# Shaping a minibinder against a winged helix-turn-helix regulator

The target was a winged helix-turn-helix transcriptional regulator from Actinomycetota, possibly one domain of the full protein. Its site was mostly helical, mixing aliphatic and charged side chains beside a short stretch of loop.

Target sequence: MNPTPALALGRADGPAECTHTDTVATFFRALADPTRLKLMEFILGGERTSADCVAHAGISQPRVSVHLSCLVDCGYVTARRDGKKLRYSIGDPRVADLVVLARALAADNAAALACCPRISPAPRPHPRQR

Starting minibinder, 77 residues: DARQRLTVAALRLQDAVHEVRTGGASADKVRRAVRLEREQIEAFQRLRSSDADARGYDRLRRQVRAAYREVKRIFAE

Backbone model:
Amino acid sequence: MNPTPALALGRADGPAECTHTDTVATFFRALADPTRLKLMEFILGGERTSADCVAHAGISQPRVSVHLSCLVDCGYVTARRDGKKLRYSIGDPRVADLVVLARALAADNAAALACCPRISPAPRPHPRQR
Amino acid sequence: DARQRLTVAALRLQDAVHEVRTGGASADKVRRAVRLEREQIEAFQRLRSSDADARGYDRLRRQVRAAYREVKRIFAE
């Protein structure tokens, strides 16, 4: 076994190769929550505190905090300390570009998205039968 | 910064057009609003693929805001 970075790359001995496609899929999955996307759109408009985000999202502070932590951990949002507060911002302009383009594409395909069973499945009837 | 201001303007335009699409407006109003949006989003894409400076971003932002106001006018007709 060559002590090269093969293990660091996860090549031969690790799980199935983590492809660039897999990384991109994980990237989009991080955004696939409507509340997280709403918060990102709000933060795109300027630096926000946690309290601002709670007021905007209309859900509990603990749930907002989980979403903000996810966005920070995934690299979409940065947090800076301002006294007792954390302030959230989006510094990479490519995030803004992505959101604008995703909204344009989704709007163009709204009817297909509304009817897609894999994205918005109809609730299955609950047949209680004897 | 100029990129951020353009982004905010684009989001507002997209929201206004969404209101027209979902608010019971006539097909003619929807087509007019969607066309305005599409023109601005295409301009946004071209600007982002070029070496535009702050003045280019601010010029497009003003165009996007004008389109936003026209969409609001269309919906109010």

All structures and outcomes here were computed, and none was tested experimentally. Each trial mutated the incumbent, meaning the best design so far. Mutated positions always belong to the binder.

## The helix 1 face and its neighbours

Trial 1 was Q14E+D15E+R21L+I41M. Binder Gln14 hydrogen-bonded to target Arg103 and the Val100 backbone, and Asp15 formed a salt bridge with that arginine. Arg21 and Ile41 rested on target Ala107 and Val100, respectively. The variant showed reduced predicted binding and could not be placed reliably. Glutamate lacks glutamine's amide donor, which may have cost the backbone bond.

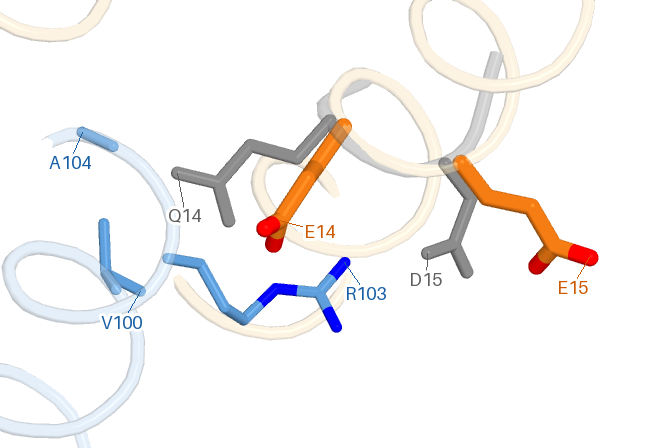
Q14E+D15E overlaid on the earlier pose near target Val100 and Arg103, with old side chains gray, new ones orange and target residues blue. These views use one predicted model apiece and draw its polar contacts as dashes; the description keeps to bonds found in a majority of the models.

Trial 2 was R3N+V8A+L11Q+F44A. Arg3 grazed target Pro93, Val8 met target Gly45, Leu11 lay against target Leu44 and Arg103, and Phe44 covered target Asp97 and Val100. My read of the prediction: probably a loss in affinity. No dependable pose emerged, perhaps because both binding helices gave up nonpolar surface.

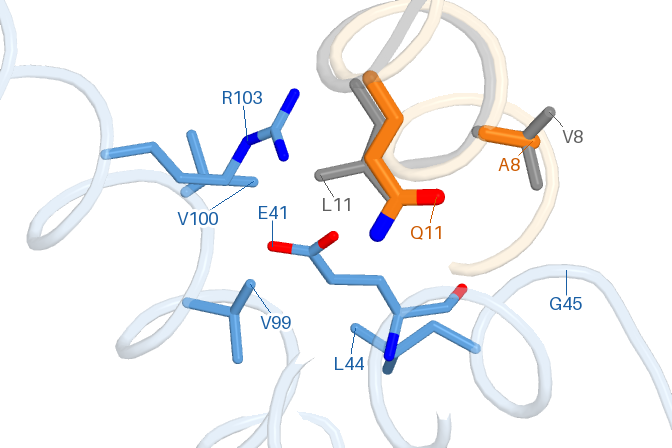
L11Q+V8A overlaid on the earlier pose near target Leu44, Gly45 and Arg103.

Trial 3, V8A+L11V+E39R, shortened the same valine and leucine and replaced Glu39, which had no stable partner. This likely made a looser binder than the incumbent, and its placement was uncertain. The shorter side chains may have fallen short of the target's Leu44 patch.

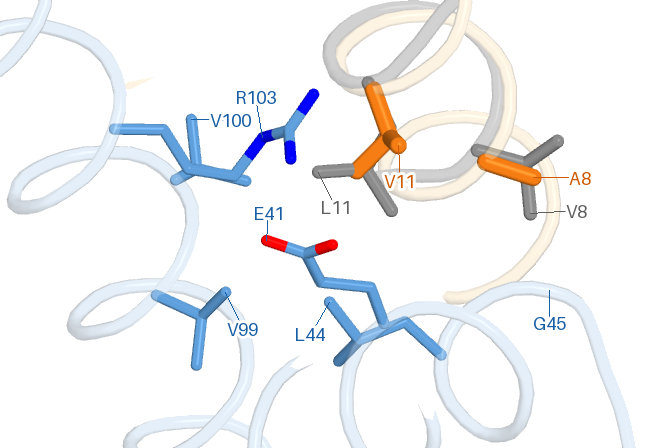
L11V+V8A beside target Leu44, Gly45 and Arg103.

## Helix 2 and the polar contacts

Trial 4 was R12D+R35Q+Q45E+R48I. Arg12 and Arg35 had no lasting target contacts, Gln45 touched target Leu101, and Arg48 formed a salt bridge with target Asp97. Predicted affinity was higher, and this became the incumbent.

Glu45 still touched target Leu101, while Ile48 lay against both Asp97 and Leu101. Binder Arg3 now supplied the salt bridge, and binder Phe44 also reached Leu101. Better burial of that leucine plausibly helped, though no single mutation could be credited.

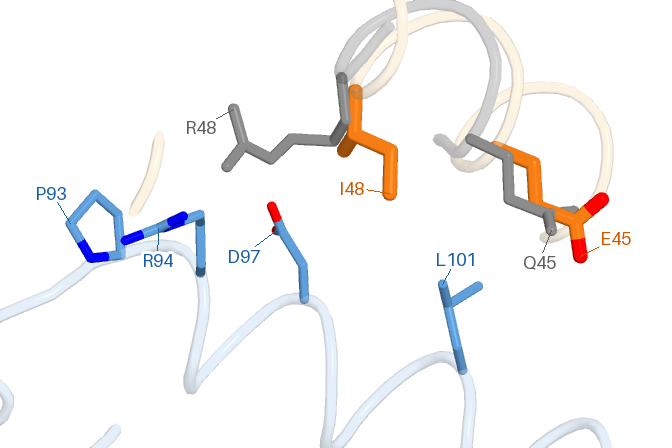
R48I+Q45E beside target Asp97 and Leu101.

Trial 5, Q14R+F44Q+I48L, changed the hydrogen-bonding Gln14 and two residues covering target Asp97 and Leu101. The variant showed sharply reduced predicted binding, with no trustworthy pose. Arginine might have repelled target Arg103, and glutamine offered little to replace an aromatic ring.

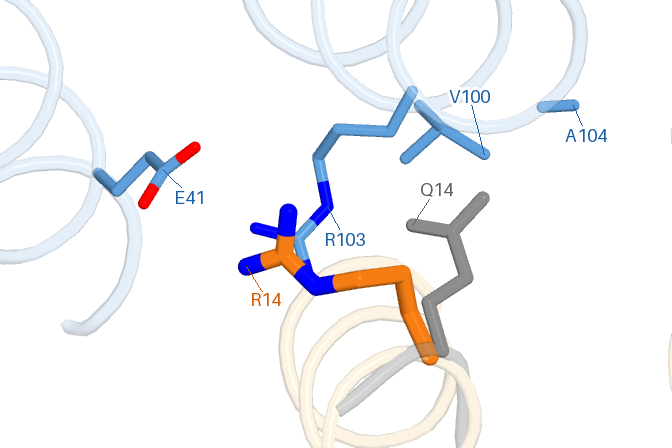
Q14R overlaid on the earlier pose near target Val100 and Arg103.

Trial 6 was L11Q+D15H+E45R. Leu11 and Asp15 both engaged target Arg103, while Glu45 touched target Leu101. My read of the prediction: probably a large loss in affinity. The new contacts were unresolved, but the target arginine may have lost both a nonpolar neighbour and a countercharge.

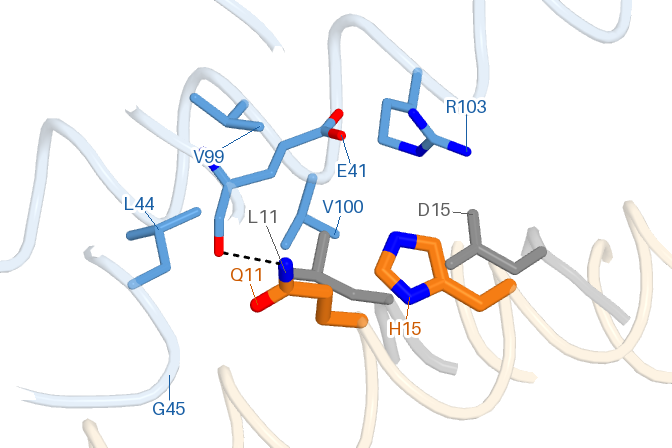
L11Q+D15H beside target Leu44 and Arg103.

Trial 7, Q14S+D15E+A33V, altered both polar partners of target Arg103, plus Ala33, which lacked a steady contact. This likely made a much looser binder, and no clear pose formed. Since polarity and charge were retained, side-chain length may have mattered.

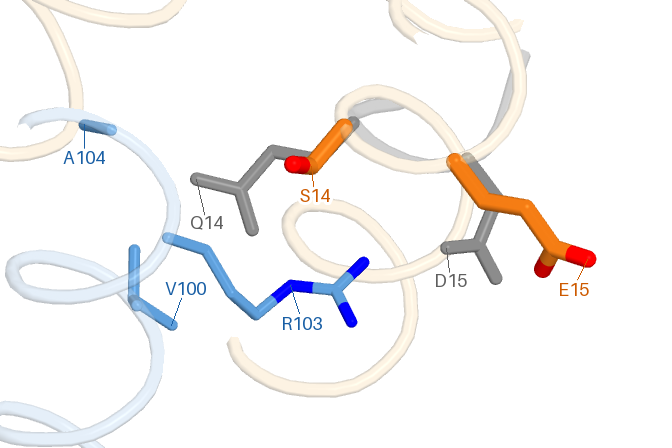
Q14S+D15E overlaid on the earlier pose near target Val100 and Arg103.

## The start of helix 1 and the rim

Trial 8 was Q4N+E37Y+R38K+R46Q. Gln4 brushed target Leu44, Gly45 and Gly46, and Arg38 formed a salt bridge with target Asp108. Glu37 and Arg46 had no consistent partners. Predicted affinity was far lower than the incumbent's. Without a reliable pose, the contacts could not identify the cause.

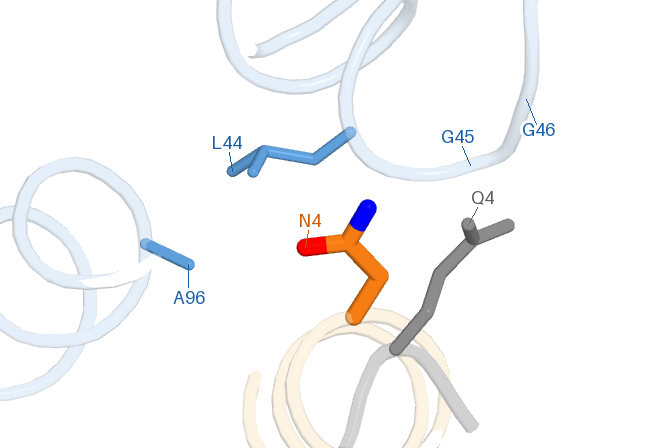
Q4N beside target Leu44, Gly45 and Gly46.

Trial 9, Q4T+R38K+E45W, revisited Gln4 and Arg38 and changed Glu45, the neighbour of target Leu101. The variant showed greatly reduced predicted binding and no settled placement. Threonine's short reach or tryptophan's bulk could have contributed.

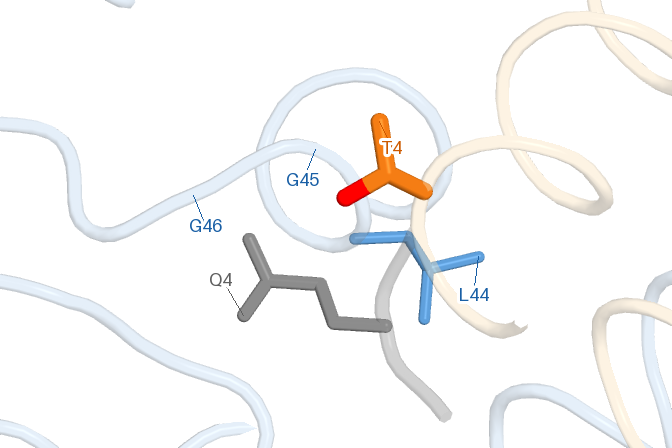
Q4T overlaid on the earlier pose near target Leu44, Gly45 and Gly46.

Trial 10 was T7H alone, replacing a threonine that rested on target Ala96. My read of the prediction: probably a large gain in affinity. It became the incumbent.

His7 touched target Leu44, Pro93, Ala96 and Asp97, and hydrogen-bonded to that aspartate. Binder Gln4 gained a hydrogen bond to the target's Leu44 backbone, and binder Leu11 reached target Glu41. Here one mutation earned the credit. Its ring apparently spanned two segments of the target, offering a flat packing surface together with a polar nitrogen.

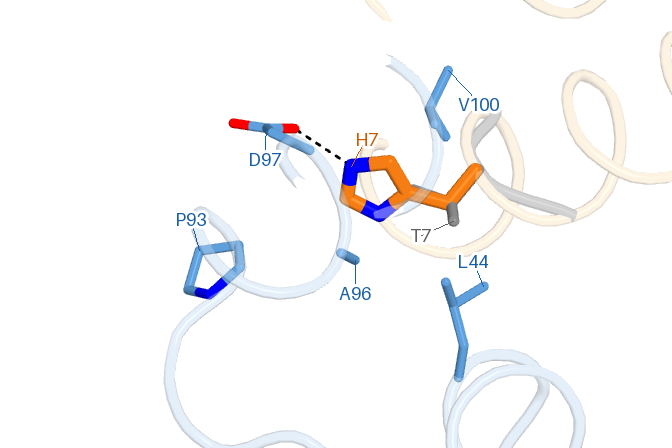
T7H among target Leu44, Pro93, Ala96 and Asp97.

Trial 11 was R3K+L11V+Q14T+I48M. Arg3 and Ile48 contacted target Asp97, while Leu11 and Gln14 held target Arg103. This likely made a far looser binder, with no credible pose. Valine and threonine are short and branch near the backbone, so they may have compromised both reach and helix stability.

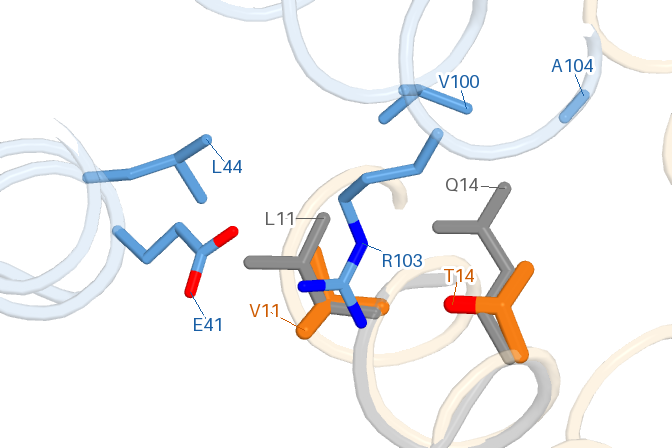
L11V+Q14T overlaid on the earlier pose near target Leu44, Val100 and Arg103.

Trial 12 was Q4Y+R21H+E45G+I48T. Gln4 and Arg21 hydrogen-bonded to the target backbone at Leu44 and Ala107, while Glu45 and Ile48 touched target Leu101 and Asp97. Predicted affinity fell far below the incumbent's, and the arrangement was uncertain. Lost backbone bonds and a helix-weakening glycine were both plausible causes.

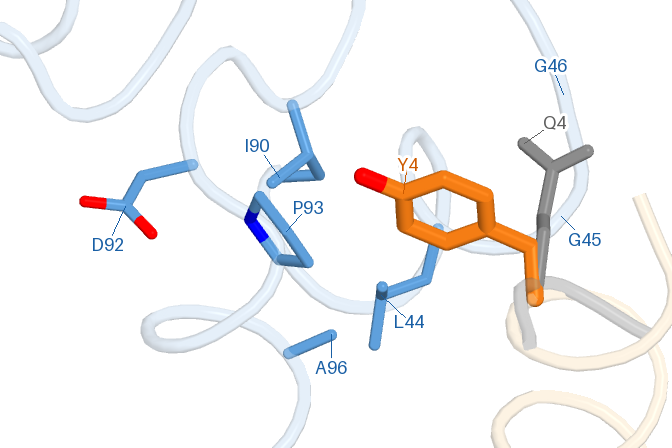
Q4Y beside target Leu44, Gly45 and Pro93.

## Around target Val100, and the outer positions

Trial 13 was A10L+R38K+Y68F. Ala10 touched target Val100, Arg38 paired with target Asp108, and Tyr68 on helix 3 had no regular target contact. The variant showed improved predicted binding and became the incumbent.

Leu10 still met target Val100, perhaps covering it more fully, although that mutation was not isolated. Neither Lys38 nor Phe68 held a contact, and binder Val8 eased away from target Gly45. The Asp108 salt bridge therefore seemed dispensable, making R38K a doubtful explanation for trials 8 and 9.

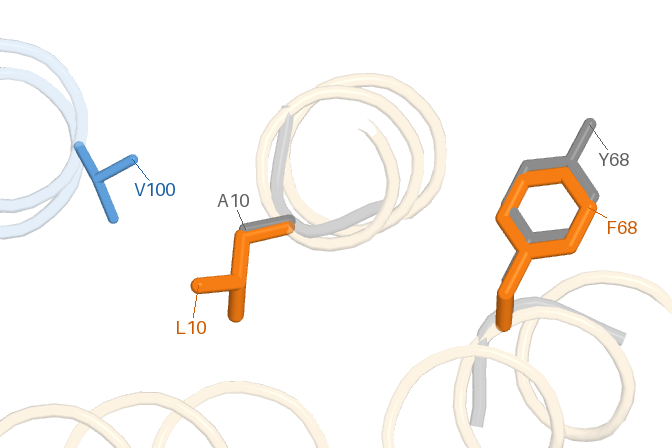
A10L+Y68F, with target Val100 drawn.

Trial 14 was V8A+D12E+G56A+D58S. Val8 only skimmed target Leu44 and Gly45, and the others had no persistent contacts. My read of the prediction: probably a loss in affinity. Ala8 settled against target Gly45, but binder Gln4 lost its backbone hydrogen bond, possibly through a small shift of helix 1.

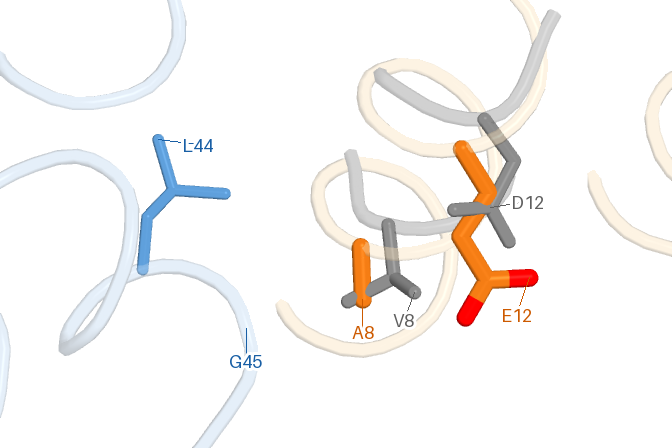
V8A+D12E, with target Leu44 and Gly45.

Trial 15 was R3Q+L10I+Q14I+I48V. Arg3 and Ile48 met target Asp97, while Leu10 and Gln14 met target Val100. This likely made a much looser binder, which could not be positioned with confidence. Removing Arg3's charge and Gln14's amide presumably weakened two separate anchors.

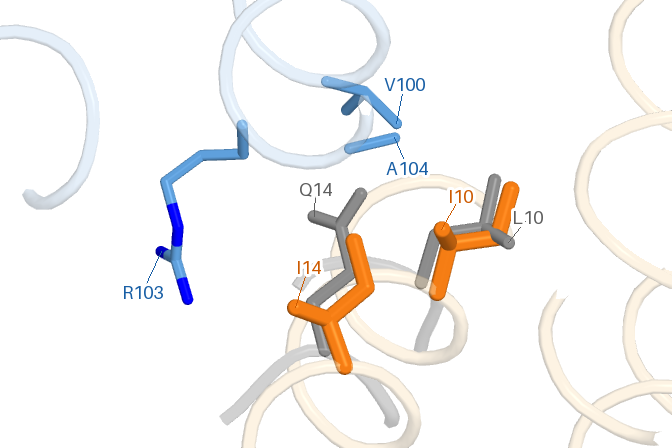
Q14I+L10I beside target Val100 and Arg103.

Trial 16, Q4M, replaced only the glutamine bonded to the target's Leu44 backbone. Predicted affinity was lower than the incumbent's. Met4 merely brushed that leucine, although binder Val8 now leaned on it. Methionine has similar reach but no side-chain donor, which suggested that the hydrogen bond mattered.

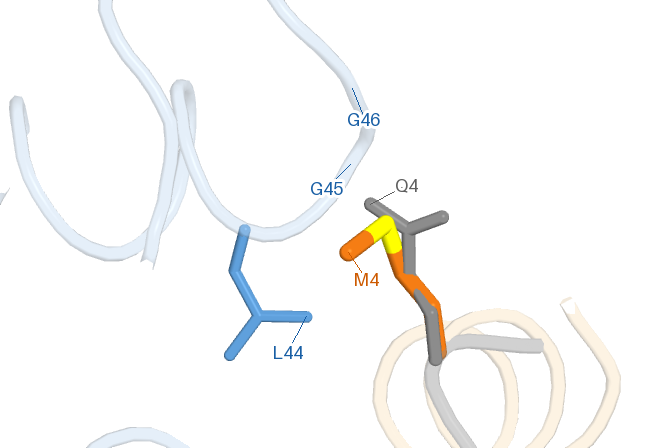
Q4M beside target Leu44, Gly45 and Gly46.

Trial 17 was L10Q+F44I+E45Y. Leu10 touched target Val100, Glu45 touched target Leu101, and Phe44 covered both along with Asp97. The variant showed strongly reduced predicted binding, without a convincing pose. A polar residue at 10 and a smaller one at 44 may have left this hydrophobic patch poorly covered.

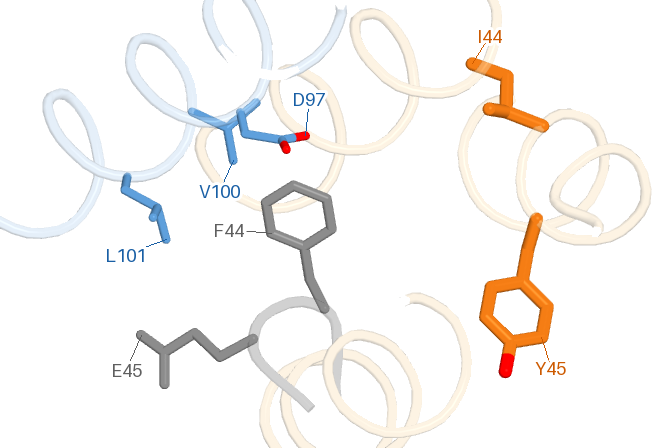
F44I+E45Y overlaid on the earlier pose near target Asp97, Val100 and Leu101.

Trial 18, R3D+L10F+F44Y, changed the arginine paired with target Asp97 and two residues over target Val100. My read of the prediction: probably a large loss in affinity. Placement was again unclear. Aspartate could have repelled Asp97, or the larger aromatics could have crowded the interface.

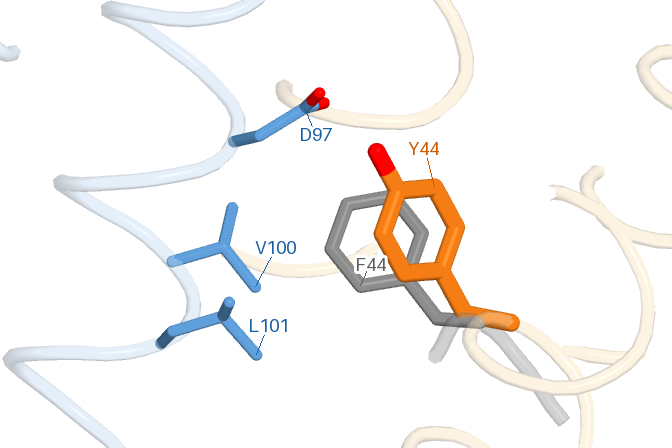
F44Y overlaid on the earlier pose near target Asp97, Val100 and Leu101.

Trial 19, D12K+D58A+Q63E+F68Y, changed residues without steady target contacts. This likely made the binder neither tighter nor looser, and the incumbent stayed. The replacements also remained unengaged, which probably explained the tolerance.

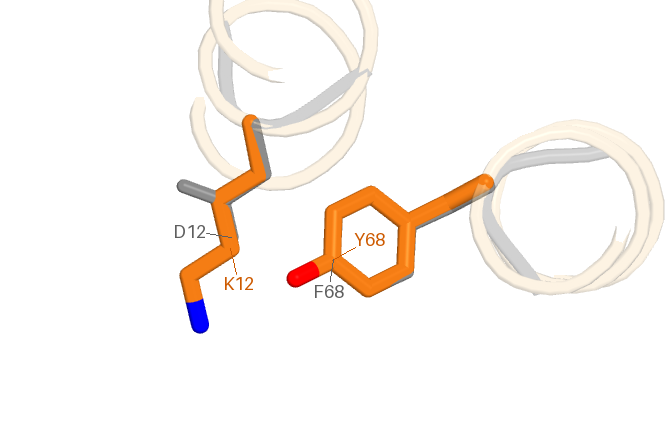
D12K+F68Y, with no target residue near enough to draw.

## The whole interface

The best design came from trial 13 and carried T7H+A10L+R12D+R35Q+R38K+Q45E+R48I+Y68F. It was predicted to bind far better than the start, with a confidently modelled interface.

Final sequence: DARQRLHVALLDLQDAVHEVRTGGASADKVRRAVQLEKEQIEAFERLISSDADARGYDRLRRQVRAAFREVKRIFAE

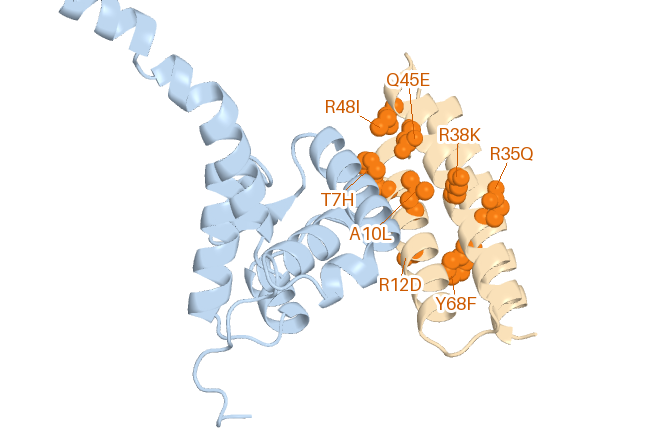
The final complex, with the target pale blue, the binder pale orange and side chains differing from the start as orange spheres.

On binder helix 1, the predictions favored histidine at 7, bridging target Leu44 and Asp97, and glutamine at 4, bonding to the target backbone. Only these two preferences were isolated by single mutations. Combined mutations also pointed to Arg3 for target Asp97, leucines at 10 and 11 for target Val100 and Leu44, and Gln14 with Asp15 around target Arg103.

On helix 2, they favored Phe44 over target Asp97, Val100 and Leu101, with Glu45 and a nonpolar Ile48 alongside. Binder Arg21 and Ile41 completed the interface at target Ala107 and Ala104, though their individual value remained unknown.

The predictions disfavored variants that shortened Leu11, made positions 10 or 11 polar, or replaced Arg3, Gln4, Gln14, Asp15 or Phe44. They left more freedom at 12, 38 and 68, and did not require a salt bridge to target Asp108.